Interviewer: A phenylalanine sits in a loop of Staphylococcus TsaE, a tRNA threonylcarbamoyladenosine biosynthesis protein, just ahead of a strand. The target reads: MRIKNIAEMQRFANLLTPLLKAQDVLLLDGDLGAGKTTLSQFIGKALGVKRHISSPTFNIIKSYKGDTLKFHHMDCYRLENSDEDLGFDEFFNDYAVTVVEWSTFIKDYLPDAFLKINIKVINEDEREIELEAKGQHFEEIKEQIIHV

Our starting minibinder, the first template, reads: GRALRMKDPEGGALVVMDTEGLIQYLRTLSAESVRNGTTHSLTFEAQGRSYRIEVVGRTVTLFDEDDNELLSEEVDERNAESLSSLRDFLRAAQ

Predicted starting complex, target first:
């Protein structure tokens, strides 16, 4: 699906978020600067996070309180050469939605079900989003989003 | 380095890469506190004991679980080596 600007990225987050439930895991994939953190911020805001959601430059995991669900923001970029278990299952099994940037670096710790959101840069303003669903719940989410 | 696990006042988790990651995060909280007056607090456990770090403006203070002040230091935005006593404490507590 084509995203023409930042406002359309926010609309995508606002369409996606009501379909999410506790223990849902979203994997954000894309090159540096593709908009992974921007989308993470829009998802967190849509979940009702009131605090500023910052890029986790020095943090690997940061948790936020939303309206109903907690929001766990993971950025695994600094884990490229690490196999350390940071207690990832604790976050995935929480009453929360978890968003993982750079998830390939924790591949062995990922749950069996997730929605992977691939963000491809088309030009300065435009992105293309491709959804990869694993598990029935996320296949249903993907179908609902594609038909909007 | 060893990942450090902290909690904020709402019980939200924070996991940082190592001691230096925590120090740099505390500097960002200090800058925010100076800018908008927000007070920040983090708790962590080390060697079976609970500790609390408080950030008010440029002041970073470490408390034990009984709220005894263990150390207090100022963030100096021009000196990356500021918070040296806290850094030493965190490394020793691992």

How do they meet?

Designer: That phenylalanine, F58, lies against the binder's first helix, while the binder's second strand pairs with the target's backbone at I60, I61 and S63. These structures, and every effect on binding, come from computational prediction rather than measurement.

Interviewer: The first round is M17->A + A80->S. Binder loop residue M17 rests on target R78, while A80 makes no lasting contact. Should this pair be avoided?

Designer: Not necessarily; predicted binding is about the same, and the template stays. A17 touches target I60 instead, and S80 stays clear. The methionine seems dispensable here.

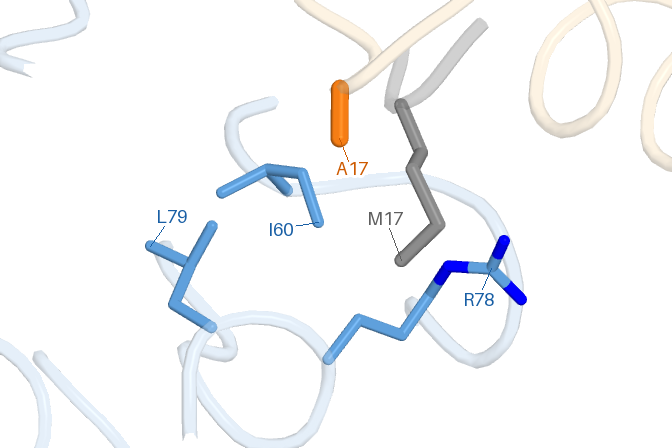
M17->A near target I60, R78 and L79, with the old side chain gray, the new one orange and target residues blue. Here and below, any dashes link polar atoms that lie close in one sampled model; some don't hold up in repeat predictions, and the text doesn't count them.

Interviewer: Next is L14->H + G21->S. L14, on the second strand, lies against target N59 and K62; G21, in the first helix, grazes F58. Should this variant bind worse?

Designer: No, it is predicted to bind better and becomes the template. H14 keeps the K62 contact, and S21 still only grazes F58. The contacts don't explain the gain, and neither edit can be credited alone.

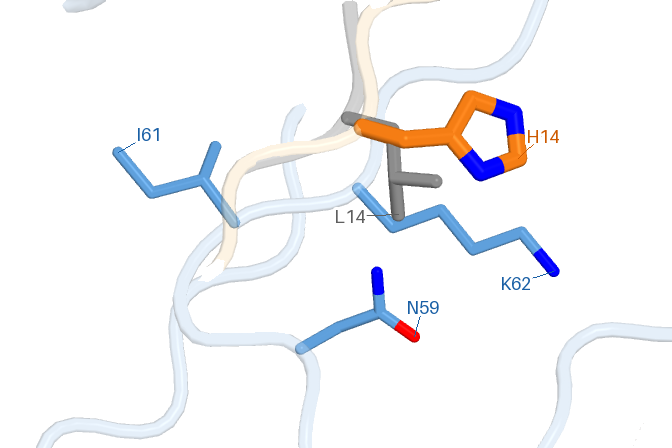
L14->H beside target N59, I61 and K62.

Interviewer: V15 makes backbone hydrogen bonds with target I60 and I61, and nestles against I61 and F91. What does V15->N do to affinity?

Designer: It sharply reduces predicted affinity, leaving no reliable pose. Valine favors strands and suits those greasy neighbors; asparagine probably puts a polar amide where it lacks partners.

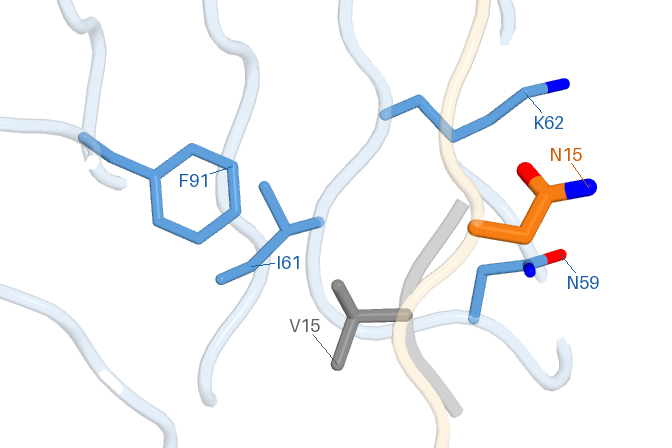
V15->N among target N59, I61, K62 and F91.

Interviewer: D8, on the first strand, forms a salt bridge with target R51. Does D8->Y retain, exceed or fall short of the template's binding?

Designer: It falls far short in the prediction, with no convincing complex. Tyrosine is bulky and uncharged, so losing the charge pair is a likely cause.

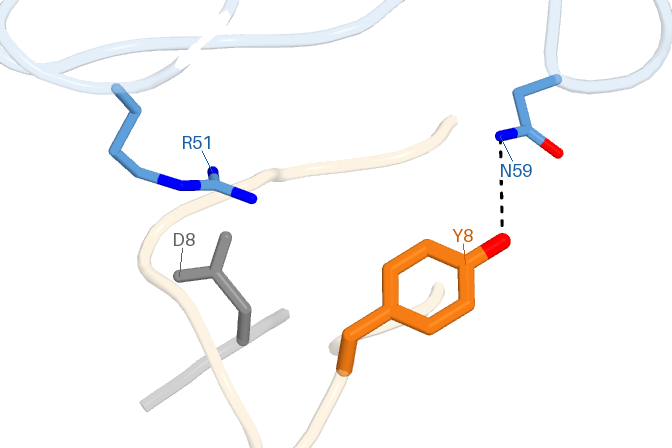
D8->Y with target R51 and N59.

Interviewer: Take D8->R + M17->D, changing that same R51 partner and a methionine now resting on target L79. Should this be avoided?

Designer: Yes, computed binding drops steeply, and the placement is uncertain. Arginine could repel R51, and aspartate is a poor neighbor for leucine. Either might be responsible.

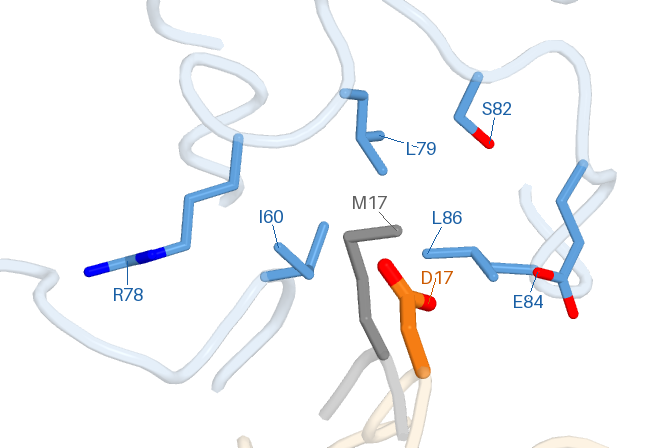
M17->D, laid onto the template's pose, near target I60, R78, L79 and E84.

Interviewer: Now M17->P + Q24->E. M17 touches target L79, and Q24, in the first helix, lies on F58. Do you expect weaker binding?

Designer: Yes, weaker than the template's. P17 touches target I60 and E24 stays on F58, but binder H14 loses target K62. Proline may distort the end of the strand, or a charge may suit the aromatic ring poorly.

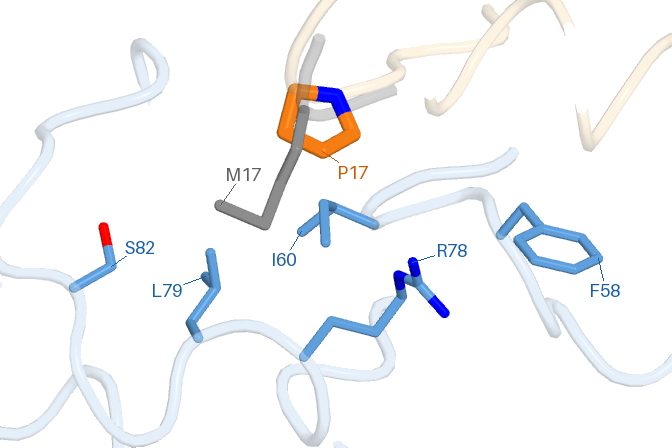
M17->P near target F58, I60, R78 and L79.

Interviewer: R2->K + E10->K changes two binder loop residues. R2 brushes target E84, while E10 lies against R51 and forms a salt bridge with it. What happens to affinity?

Designer: It is predicted to fall. K2 has no persistent contact, and K10 trades the salt bridge for a backbone hydrogen bond to target K65. That suggests again that R51 prefers acidic neighbors, though both edits could contribute.

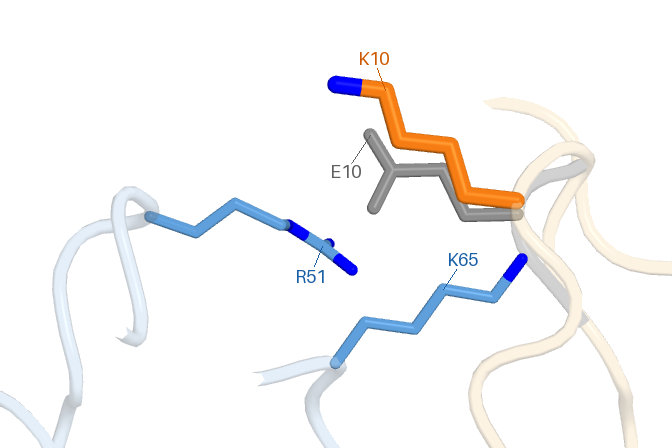
E10->K with target R51 and K65.

Interviewer: On the second strand, H14 touches target K62 and V16 touches N59. Does H14->N + V16->R match the template?

Designer: Its modelled binding falls far short, without a dependable pose. Asparagine is a weak strand former, and arginine brings a long charged chain to the pairing region. Either could unsettle it.

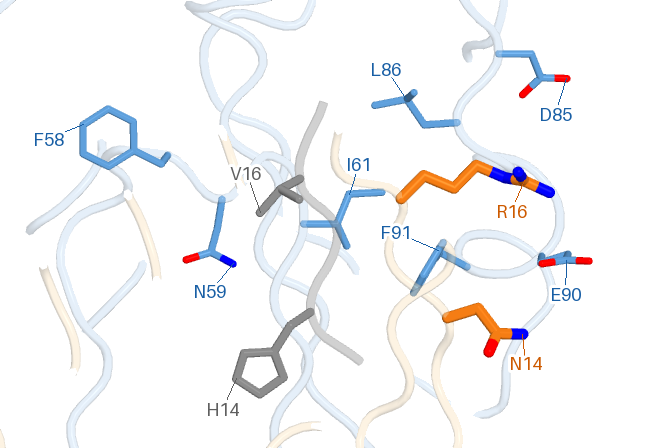
H14->N + V16->R, laid onto the template's pose, near target F58, N59, I61 and F91.

Interviewer: Consider G1->P + R5->F. G1 skims target E84. R5, on the first strand, now forms a salt bridge with target E90 and leans on F91. Is this one to avoid?

Designer: Yes, predicted binding drops heavily, and no pose is trustworthy. Phenylalanine removes the polar group at position 5, while proline stiffens the terminus; their effects can't be separated.

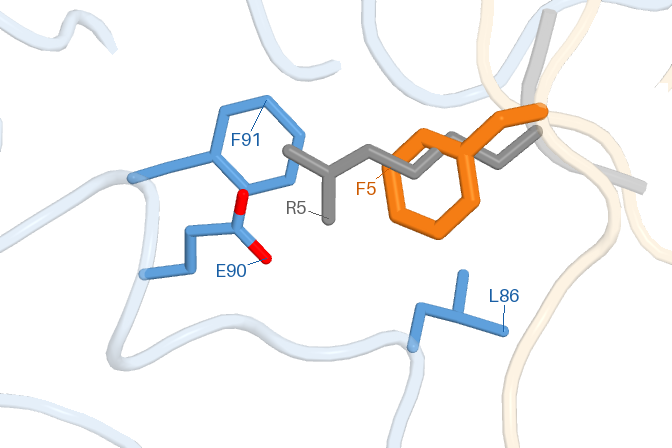
R5->F near target L86, E90 and F91.

Interviewer: R5->I + H14->F replaces that same partner of E90 and F91, plus the histidine against target K62. Should it bind worse?

Designer: Yes, the prediction is far worse, with no clear docking arrangement. Neither new side chain can hydrogen bond, and phenylalanine may crowd the paired strands, but the cause is unresolved.

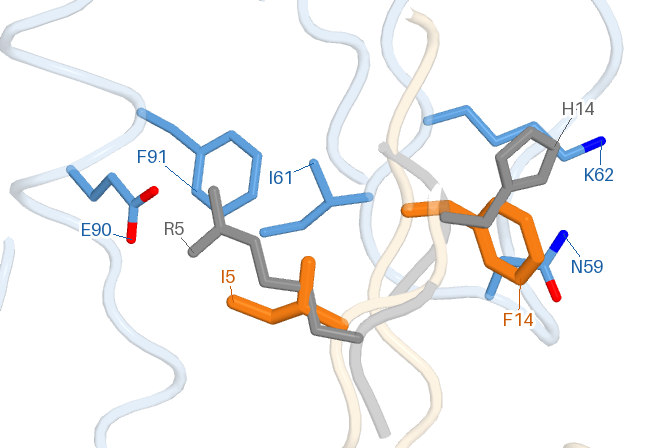
R5->I + H14->F with target N59, K62, E90 and F91.

Interviewer: V16 touches target N59. What does V16->F do to affinity?

Designer: It raises predicted affinity, and the edit joins the template. F16 reaches target F58 as well as N59. Binder Y25 also gains F58, and H14 gains a hydrogen bond to N59. The larger ring probably completes an aromatic cluster that valine is too short to join.

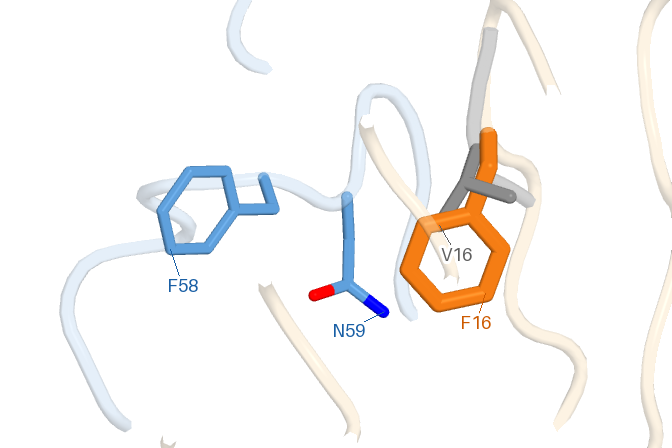
V16->F beside target F58 and N59.

Interviewer: In the binder's opening loop, R2 brushes target E84, and A3 brushes E84 and L86. How does R2->Q + A3->I compare with the template?

Designer: It falls short in computed binding. I3 settles against L86, but Q2 has no stable contact. The added hydrophobic contact may not repay losing a positive charge near E84, or isoleucine may itself fit awkwardly.

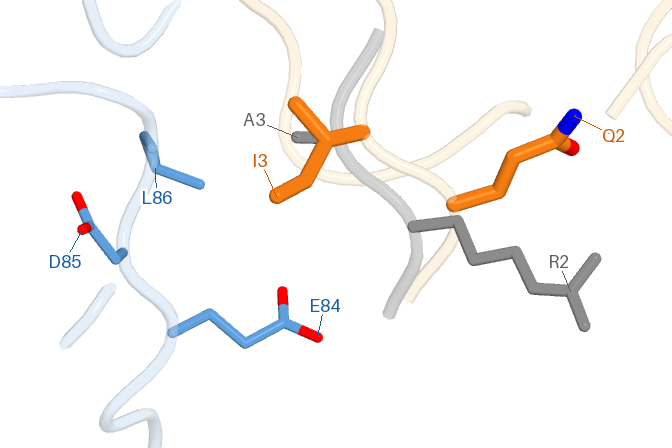
R2->Q + A3->I near target E84, D85 and L86.

Interviewer: R5 still pairs with target E90 and touches F91. Should R5->W be avoided?

Designer: Yes, predicted binding drops. W5 lies against target G87, E90 and F91, but the salt bridge is gone, and binder M17 loses a contact with target I60. The big ring may shift the binder while supplying no replacement polar bond.

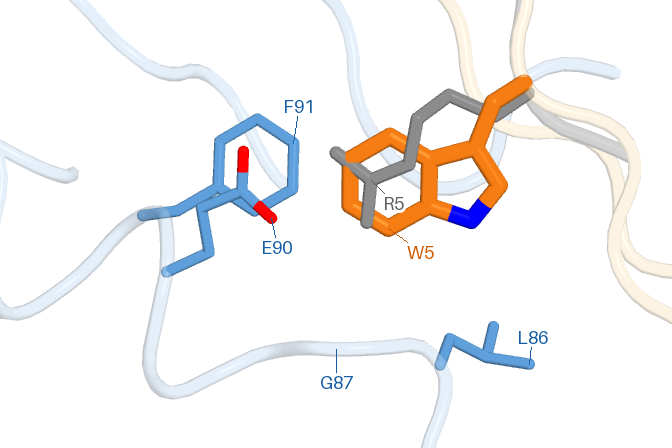
R5->W with target L86, G87, E90 and F91.

Interviewer: Binder F16 and Y25 both rest on target F58 and N59. Should F16->L + Y25->L bind worse than the template?

Designer: Yes, it is expected to bind far worse. L16 keeps both contacts, but L25 scarcely reaches either. Binder A13 also loses target F91, and binder T28 loses F58. Removing both rings probably loosens the wider interface.

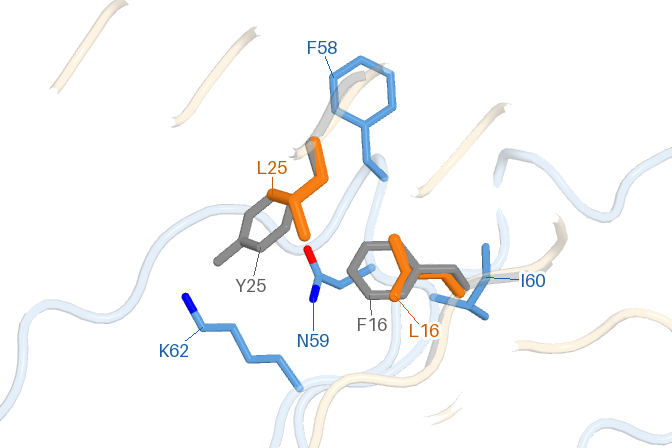
F16->L + Y25->L near target F58, N59, I60 and K62.

Interviewer: Then R5->H + H14->L. R5 engages target E90 and F91; H14 hydrogen bonds to N59 and touches K62. What is the effect on affinity?

Designer: Predicted affinity rises, making this the template. H5 hydrogen bonds to the backbone of target L86, and the restored L14 lies against N59 and K62. So the E90 salt bridge is not essential. A compact polar residue may suit position 5, or leucine may fit better with F16 present; the credit can't be divided.

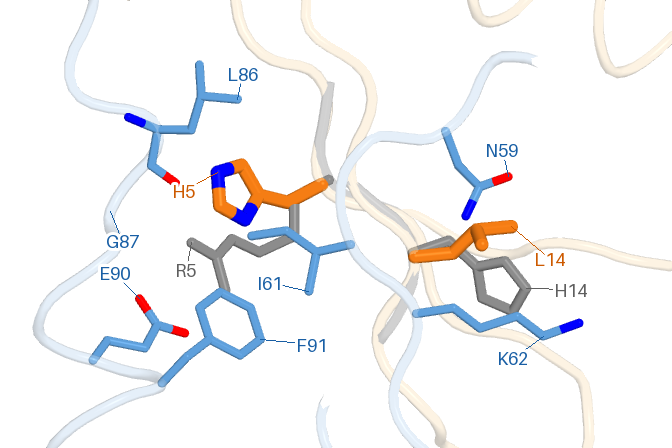
R5->H + H14->L with target N59, K62, L86, E90 and F91.

Interviewer: L14 sits on target N59 and K62, and Y25 on F58. Does L14->F + Y25->R retain, exceed or fall short of the template's binding?

Designer: It is predicted to fall far short, with no credible pose. Arginine removes a ring from the F58 cluster, and phenylalanine may be too bulky at 14. Either could account for it.

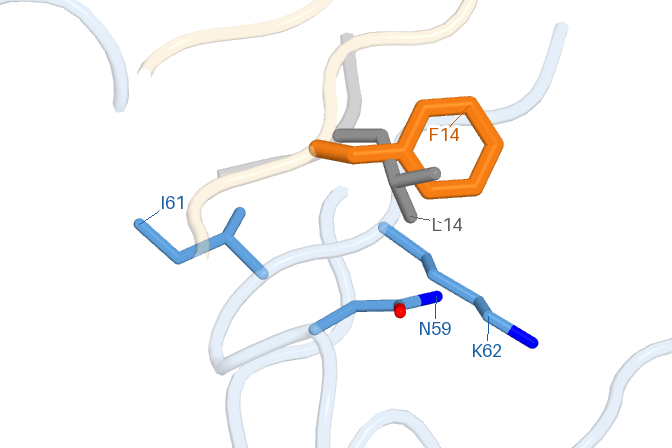
L14->F beside target N59, I61 and K62.

Interviewer: Which design comes out best overall?

Designer: The one carrying R5->H + V16->F + G21->S, with position 14 back at leucine. Its predicted binding is far better than the start's, and its interface is modelled with confidence. It reads: GRALHMKDPEGGALVFMDTESLIQYLRTLSAESVRNGTTHSLTFEAQGRSYRIEVVGRTVTLFDEDDNELLSEEVDERNAESLSSLRDFLRAAQ

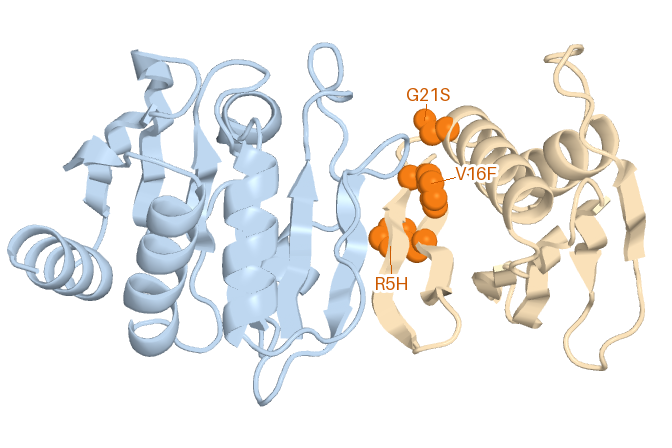
The final complex, with the target pale blue, the binder pale orange and side chains that differ from the start as orange spheres.

Interviewer: So what does this target want from a binder?

Designer: The predictions favor a strand paired with target I60, I61 and S63 through binder A13 and V15, with the valine's hydrophobic side chain against I61, L86 and F91. Around target F58 they favor aromatic rings at binder 16 and 25, supported by Q24 and T28. Target R51 appears to want acids at binder 8 and 10. Histidine at 5 suits the L86 backbone, and leucine or histidine fits at 14, while 17 tolerates alanine.

They argue against asparagine at 15, tyrosine at 8 and tryptophan at 5. On weaker evidence, from paired edits, they also disfavor positive charges facing R51, phenylalanine at 14, purely hydrophobic residues at 5, and stripping the rings that surround F58.